# Mutating a minibinder against single-stranded DNA-binding protein

The target was single-stranded DNA-binding protein from Actinokineospora.

Target sequence: MFETLVTMAGRLVDDPVQRRTGDGTVWARFRLVSTERRYDAEIADWVDGNVMFVSVHCWRTVGRNALSTLKRNDPVIVHGRMRIYGQTTELADNRDVQIDAYHLGLDLSRCDDVVRSAATEHAALAAVA

Starting minibinder sequence: SAYERQKPEDDAELRQLRPNIEEWIQDRVREHGASPAQTRRMYAAMDQHIENNARSFERARRQ

Modelled complex:
């Protein structure tokens, strides 16, 4: 089976929410918004183009860290598997685009000041030992 | 059951999704400006996304 890998940069529209599967596995979901910028030659300036909202699904370590770290409006880069659910018929179109996040991180190019917390720094020092 | 647990959580998430996106749209328009056409496209994208989520939640509960 082929998978489609995508990379998106954007901002969280909401705080990540915790969800559970039927067997009790914990995961997290949030929405990402991305706005394309395009040059408009008629006004000689950049303007907003397309706006895209997608659901990002985070499992295991990515999910736990998203729940503990990310908040609404945080700028992130997501890399993962794009999945499309639903069916299209001549009478109805219900297609939902989701990203299963393999990699998720703060987009440092869009953050103000970012600092490492004391707890995070302590854990990193322990791992080196 | 998994269906009974998921439905209330799904409903709560869906109810919050619209005001969260509307706030983002309003902030975007305030900070960057937008033509009426651009604003309509943002709200249309929101409506489509919310509808797709609702249908996707319903489909997942039936599995």
């Amino acid at each position: 089976m082929f998978e489609t890998l995508v990379t998106m940069a954007g901002r969280l529209v909401d705080d990540p929410v915790q969800r559970r599967t039927g067997d009790g596995t914990v995961w997290a979901r949030f929405r990402l918004v991305s706005t394309e910028r395009r040059y408009d030659a008629e006004i000689a300036d950049w303007v907003d183009g397309n706006v895209m909202f997608v659901s990002v699904h985070c499992w295991r370590t990515v999910g736990r860290n998203a729940l503990s770290t990310l908040k609404r409006n945080d700028p992130v880069i997501v890399h993962g598997r794009m999945r499309i659910y639903g069916q299209t018929t001549e009478l109805a179109d219900n297609r939902d685009v989701q990203i299963d996040a393999y990699h998720l991180g703060l987009d440092l190019s869009r953050c103000d000041d970012v600092v490492r917390s004391a707890a995070t720094e302590h854990a990193a020092l322990a791992a080196v030992a | 059951s998994a269906y009974e647990r998921q439905k209330p959580e799904d409903d709560a998430e869906l109810r919050q999704l619209r005001p969260n996106i509307e706030e983002w749209i309003q902030d975007r328009v305030r900070e960057h400006g937008a033509s009426p056409a651009q604003t309509r496209r943002m709200y249309a994208a929101m409506d489509q996304h919310i509808e797709n989520n609702a249908r996707s939640f319903e489909r997942a509960r039936r599995q």

All complexes described here were modelled, and the binding outcomes were predicted from them rather than measured.

## Round 1: W24A

W24A gave a binder predicted to be far poorer than its parent, the starting design. On helix 1, the binder's W24 had rested against target V33, V51 and F53, a hydrophobic patch on the strands. With alanine there, no reliable binding pose emerged, probably because a methyl group cannot cover the surface that an indole ring does. The mutation was discarded.

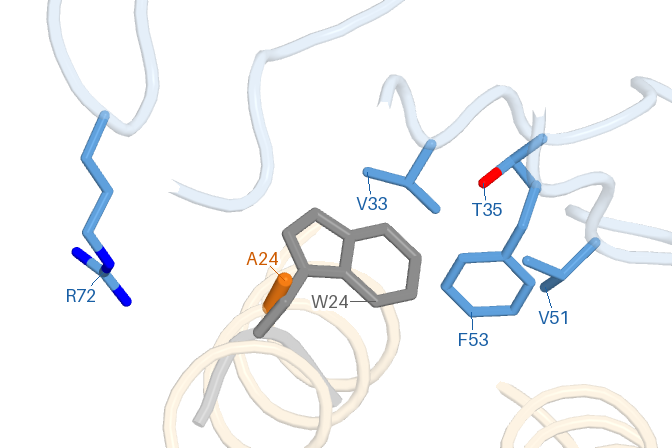
W24A near target V33, V51 and F53, with the old side chain gray, the new one orange and target residues blue. Here and below, any dashes link polar atoms that lie close in one sampled model; the description keeps to bonds found in a majority of the models.

## Round 2: Q38E/M42E/N53Y

Q38E/M42E/N53Y greatly weakened predicted binding and was dropped. On the parent's helix 2, Q38 hydrogen-bonded to the backbone of target D48, M42 grazed target V51 and F53, and N53 hydrogen-bonded to target R31 and S55. The variant could not be placed with confidence. Carboxylates beside an aspartate and a hydrophobic patch were plausible liabilities, as was the bulky tyrosine, but their effects could not be separated.

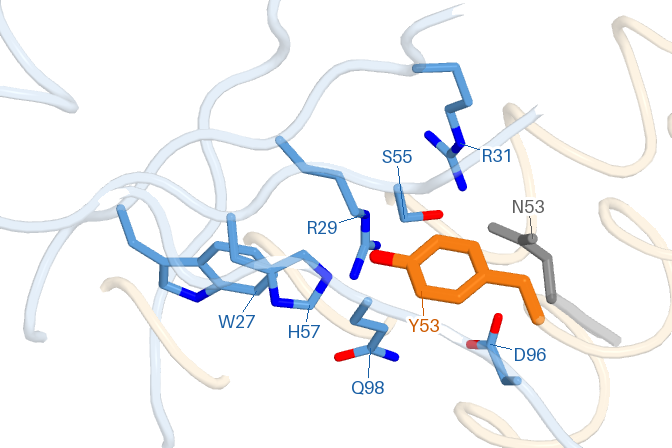
N53Y, with the variant laid onto the parent's pose, near target R29, R31 and S55.

## Round 3: R55E

When R55E was introduced into the parent, modelled binding was severely weakened. Binder R55 had only brushed target N94, whereas glutamate packed against it. Some contacts formed elsewhere, but binder E13 and R28 lost their packing on target R31 and T35, respectively. A negative charge near target D93 may have been unfavorable, although the contacts did not clearly explain so large a loss. The parent was retained.

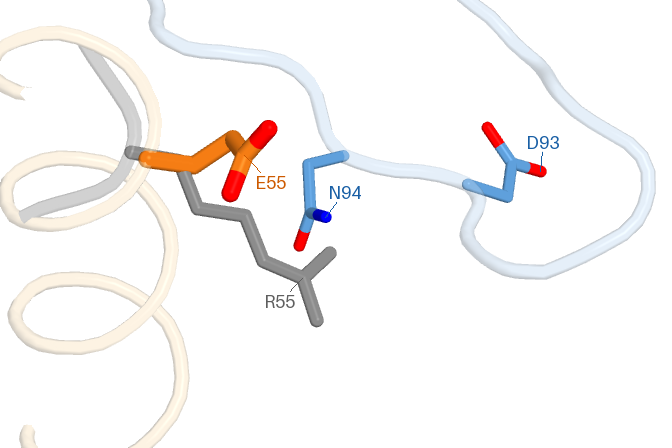
R55E beside target D93 and N94.

## Round 4: E23S/N52K/N53W

E23S/N52K/N53W undermined the predicted interaction and was not kept. Binder S23 hydrogen-bonded to target R72 where glutamate had made a salt bridge. Binder K52 preserved the asparagine's contacts and added target N94, while W53 lay against target R29 and R31 but gave up the hydrogen bonds to R31 and S55. Binder W24 also lost its packing with target F53. The new contacts apparently did not repay these losses.

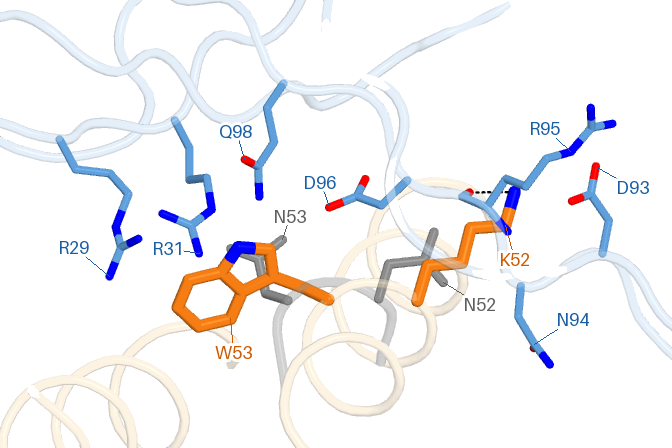
N52K and N53W with target R29, R31, N94, R95 and D96.

## Round 5: R55K

For predicted binding, R55K was beneficial. Where the binder's arginine had hardly reached target N94, lysine packed against this loop residue and hydrogen-bonded to it. Glutamate had also packed there and fared badly, so packing alone was an unlikely explanation. More probably, lysine helped by adding a hydrogen bond while preserving the positive charge. This variant became the parent.

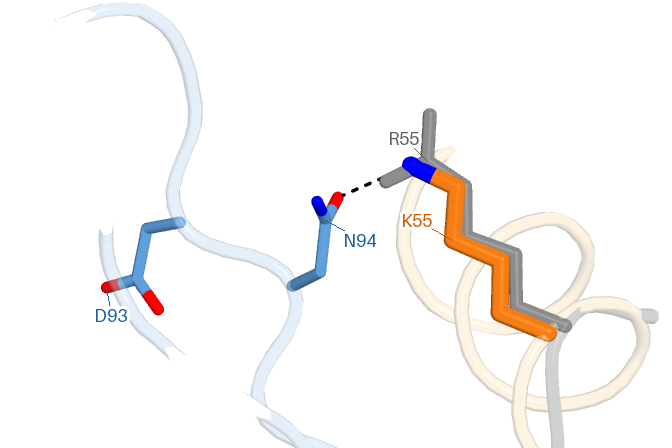
R55K beside target D93 and N94.

## Round 6: M42Q

With M42Q, the complex was predicted to be much weaker. Binder M42 had made only glancing contact with target V51 and F53, yet the glutamine variant had no dependable pose. Such light contact did not account for the size of the effect, though a polar amide may have been poorly tolerated at the edge of the hydrophobic patch. Methionine stayed.

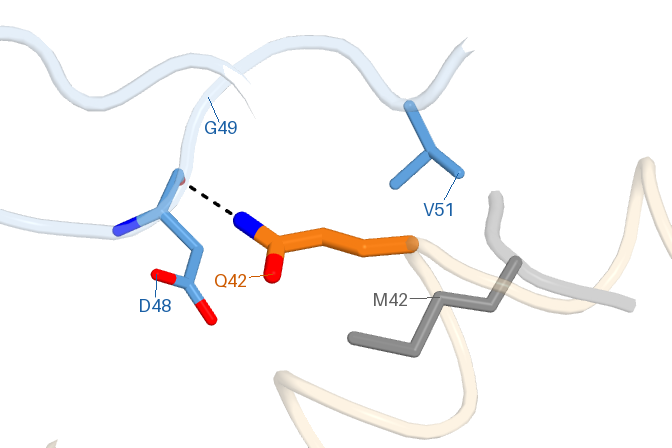
M42Q near target D48, G49 and V51.

## Round 7: N20H/E51M/N53Y

N20H/E51M/N53Y was expected to bind far more poorly than the parent and was rejected. Binder N20 had touched target D14 and made a backbone hydrogen bond with target R72, E51 had skimmed target N94, and N53 had bonded to target R31 and S55. No convincing complex emerged. N53Y had now appeared in two large losses, which cast suspicion on it without isolating it.

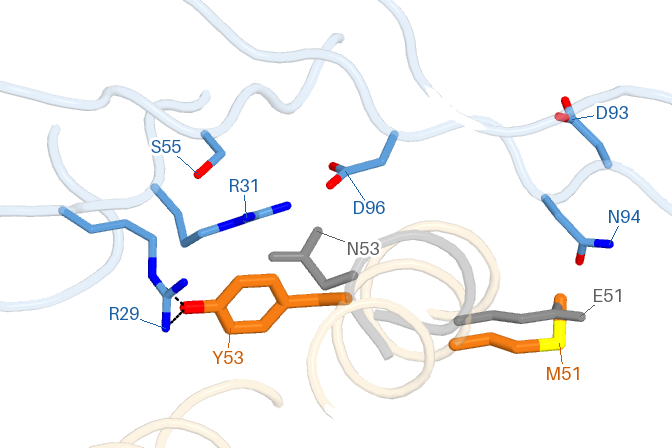
N53Y and E51M with target R31, S55 and N94.

## Round 8: E13D/S56N/F57W

E13D/S56N/F57W sharply reduced computed binding. In the parent, E13 formed salt bridges with target R19, R29 and R31, S56 hydrogen-bonded to target D96, and F57 leaned on target R29. The variant's placement was uncertain. Aspartate keeps the charge but may have been too short to span the arginines, and either enlarged side chain could also have interfered. None of these mutations was kept.

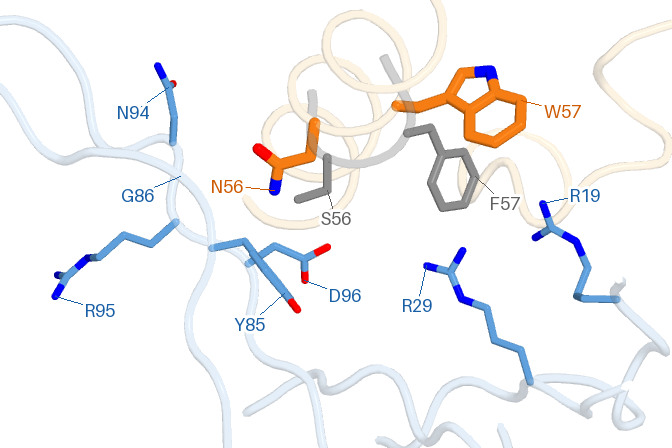
S56N and F57W near target R19, R29 and D96.

## Round 9: R28Q/N52D/F57I

When R28Q/N52D/F57I entered the parent, predicted binding was weakened. Binder Q28 lost the arginine's packing on target T35 and its salt bridge to target D48. Binder D52 lacked the hydrogen bond to the backbone of target R95, consistent with losing the amide donor, and I57 no longer held target R29. The whole pose also shifted, which made individual effects hard to assign. The variant was set aside.

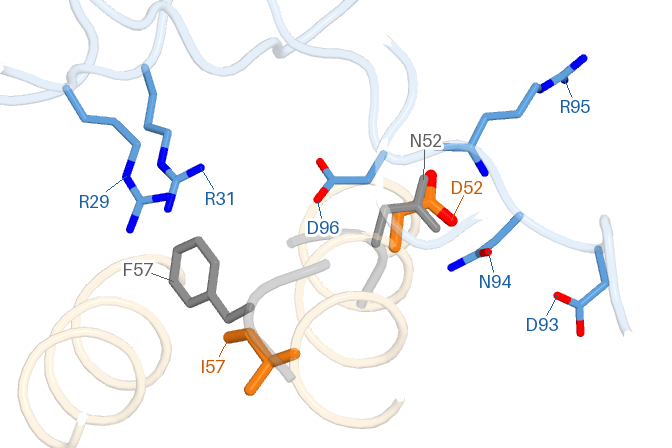
N52D and F57I with target R29, N94, R95 and D96.

## Round 10: E13D/E23R/F57M

Owing to E13D/E23R/F57M, the modelled interaction was badly undermined, and the parent stood. The mutations shortened the binder's acid facing target R19, R29 and R31, reversed the charge that had paired with target R72, and removed the ring lying on target R29. No trustworthy pose remained. Each change could have spoiled a contact with a target arginine.

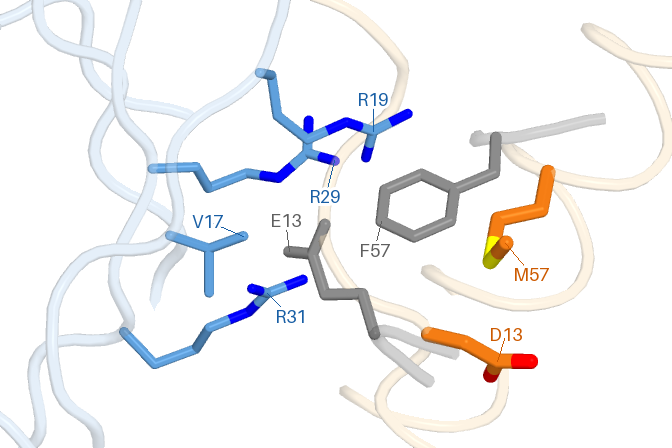
E13D and F57M, with the variant superimposed on the parent's pose, near target R19, R29 and R31.

## Round 11: E13R

E13R was highly detrimental to predicted binding and was discarded. It put a positive side chain where the binder's glutamate had bridged target R19, R29 and R31, and the variant found no well-defined pose. Attraction had presumably become repulsion. Unlike the earlier combinations, this single mutation tied the loss directly to binder position 13.

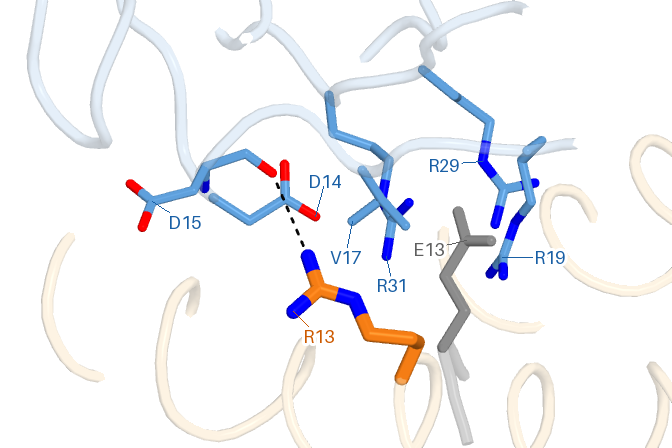
E13R among target R19, R29 and R31.

## Round 12: I21E

When I21E was introduced, the computed complex was far weaker. Binder I21 had nestled against target V13 and F53, and the glutamate variant could not be positioned reliably. Burying a carboxylate against nonpolar side chains strips away its water without supplying a partner, which probably explained the loss. Isoleucine was retained.

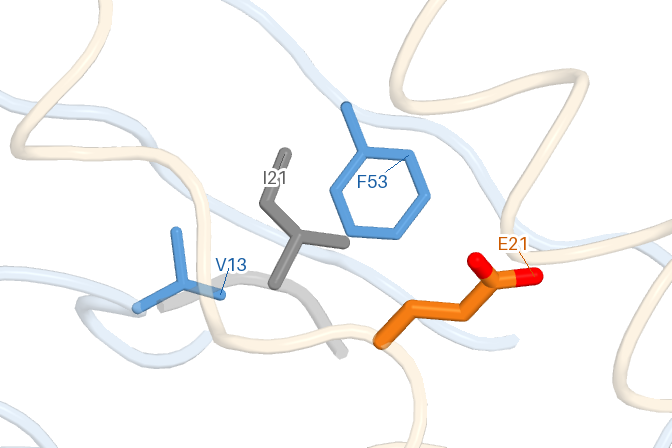
I21E, with the variant overlaid on the parent's pose, beside target V13 and F53.

## Round 13: R28Y/H49F/N53Q

R28Y/H49F/N53Q gave a binder predicted to be better than the parent. Binder Y28 still packed on target T35, exchanged the salt bridge with target D48 for a hydrogen bond, and removed a positive charge from beside target R37. Binder F49 lost the histidine's hydrogen bond to the backbone of target F53 but stayed against target R31, F53 and V54. Binder Q53 rested on target R31 in place of the asparagine's hydrogen bonds.

Relief of repulsion and more hydrophobic packing may have outweighed the lost polar contacts, though no one mutation could be credited. All three joined R55K in the new parent.

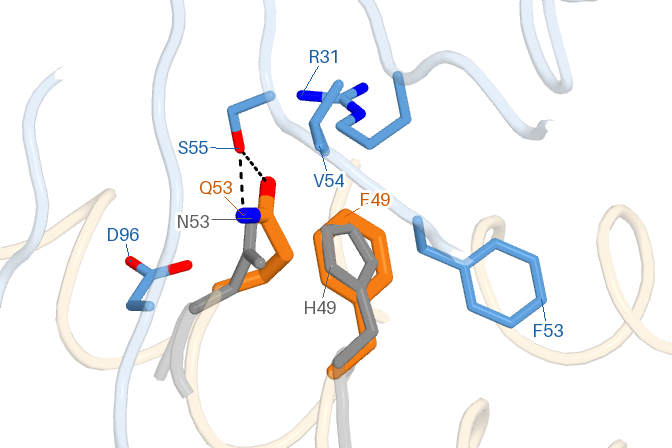
H49F and N53Q with target R31, F53, V54 and S55.

## Round 14: E13Y/L17M/Y28R

E13Y/L17M/Y28R greatly weakened binding in the prediction and was dropped. It removed the binder's carboxylate from target R19, R29 and R31, replaced the leucine lying on target R31, and restored the arginine near target R37. No credible pose resulted. Losing the E13 salt bridges was a likely cause, given the result of E13R, but the other mutations may have contributed.

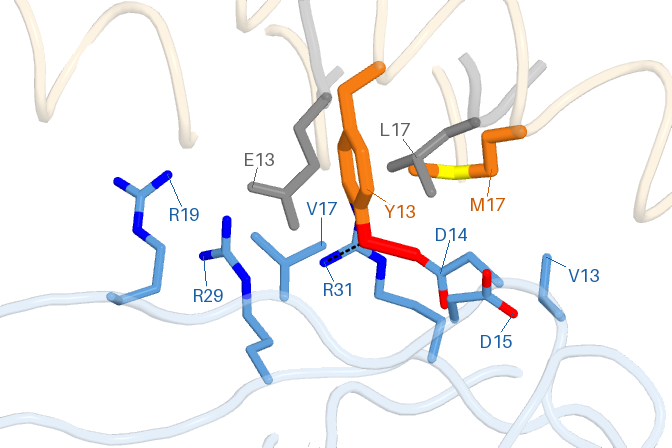
E13Y and L17M near target V17, R19, R29 and R31.

## Round 15: F49Y/N52R/F57I

Introducing F49Y/N52R/F57I left predicted binding much weaker than the parent's. Binder Y49 gained a hydrogen bond to target R31 but lost contact with target V54. Binder R52 lay against target D93, abandoning target R95 and D96, and I57 made no lasting contact. As in round 9, a poorer result accompanied loss of both the hydrogen bond to target R95 and the ring on target R29, suggesting that at least one mattered. The parent was kept.

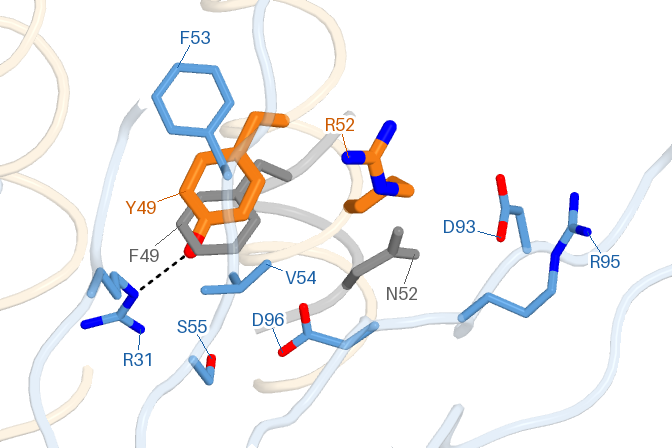
F49Y and N52R with target R31, F53, V54, D93 and R95.

## Round 16: D10E/M42V/F49Q

D10E/M42V/F49Q severely undermined the computed interaction and was rejected. Binder D10 had formed salt bridges with target R19 and R29, whereas the longer E10 scarcely met R19. Binder V42 still touched target V51, and Q49 kept target R31 and F53 but lost V54. The broken salt bridges and the missing aromatic ring were both plausible causes, and conserving a charge had not conserved its contacts.

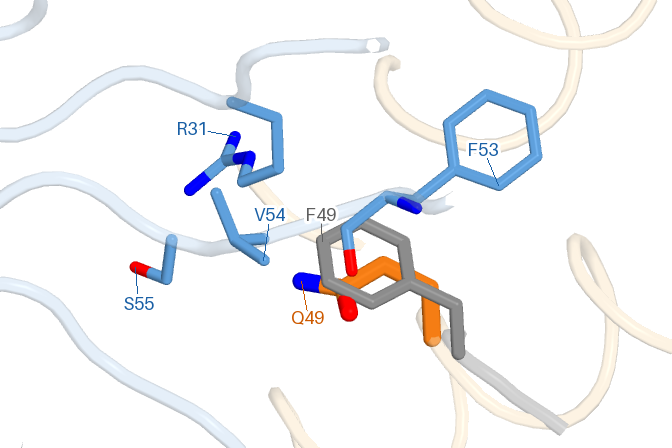
F49Q beside target R31, F53, V54 and S55.

## Round 17: I21Y

For modelled binding, I21Y was strongly detrimental. The binder's tyrosine still met target V13 but lay against target R31 instead of F53, while binder L17 and Q53 both lost their packing on R31. The larger ring probably disturbed its neighbors. Together with I21E, this suggested a site suited to a compact, nonpolar side chain, and isoleucine stayed.

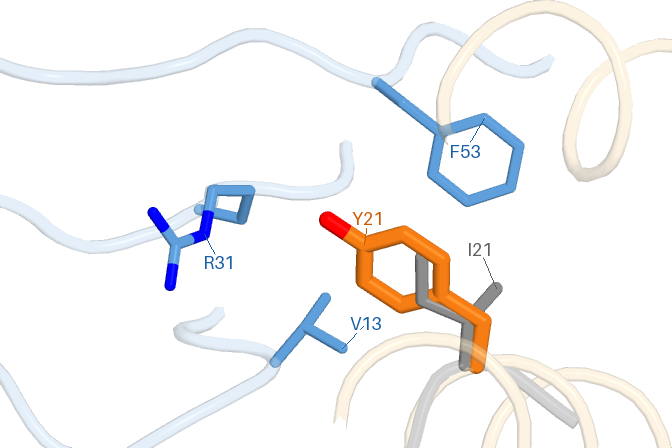
I21Y with target V13, R31 and F53.

## The final design

The best design came from round 13 and carried R28Y/H49F/N53Q/R55K. It was predicted to bind far better than the starting design, with a confidently modelled interface.

Final sequence: SAYERQKPEDDAELRQLRPNIEEWIQDYVREHGASPAQTRRMYAAMDQFIENQAKSFERARRQ

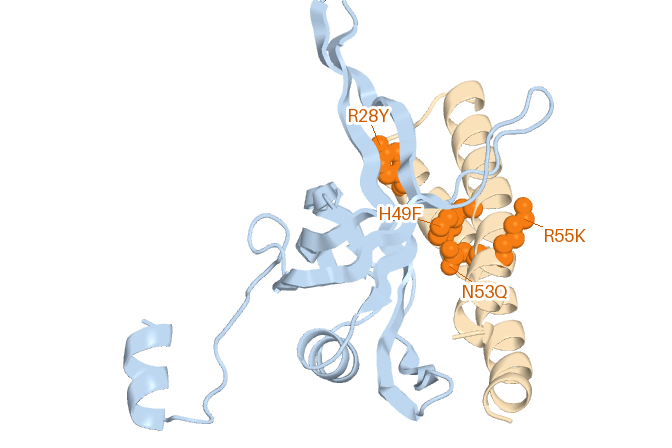
The final complex, with the target pale blue, the binder pale orange and the side chains that differ from the start as orange spheres.

## What this target wants from a binder

The predictions favored acidic side chains facing target R19, R29 and R31, supplied by binder E9, D10 and E13. Charge reversal at position 13 was very costly, and length may also matter, although E13D and D10E were tried only in combinations. Binder E23 added a salt bridge to target R72.

They also favored nonpolar cover for target V13, V33, V51 and F53. In the binder, this meant a compact isoleucine at 21, a large aromatic at 24 and methionine at 42, each supported by single mutations. Binder F49, the uncharged Y28 near target R37 and D48, and Q53 against target R31 were favored as a group.

Along target N94 to D96, the models preferred hydrogen-bond donors: lysine at binder position 55 and, less certainly, asparagine at 52. They argued against an acid at 55, charge or extra bulk at 21, a small residue at 24 and a polar one at 42. Large aromatics at binder position 53 and replacements of binder F57 also merit caution, since they appeared only in combinations predicted to bind worse.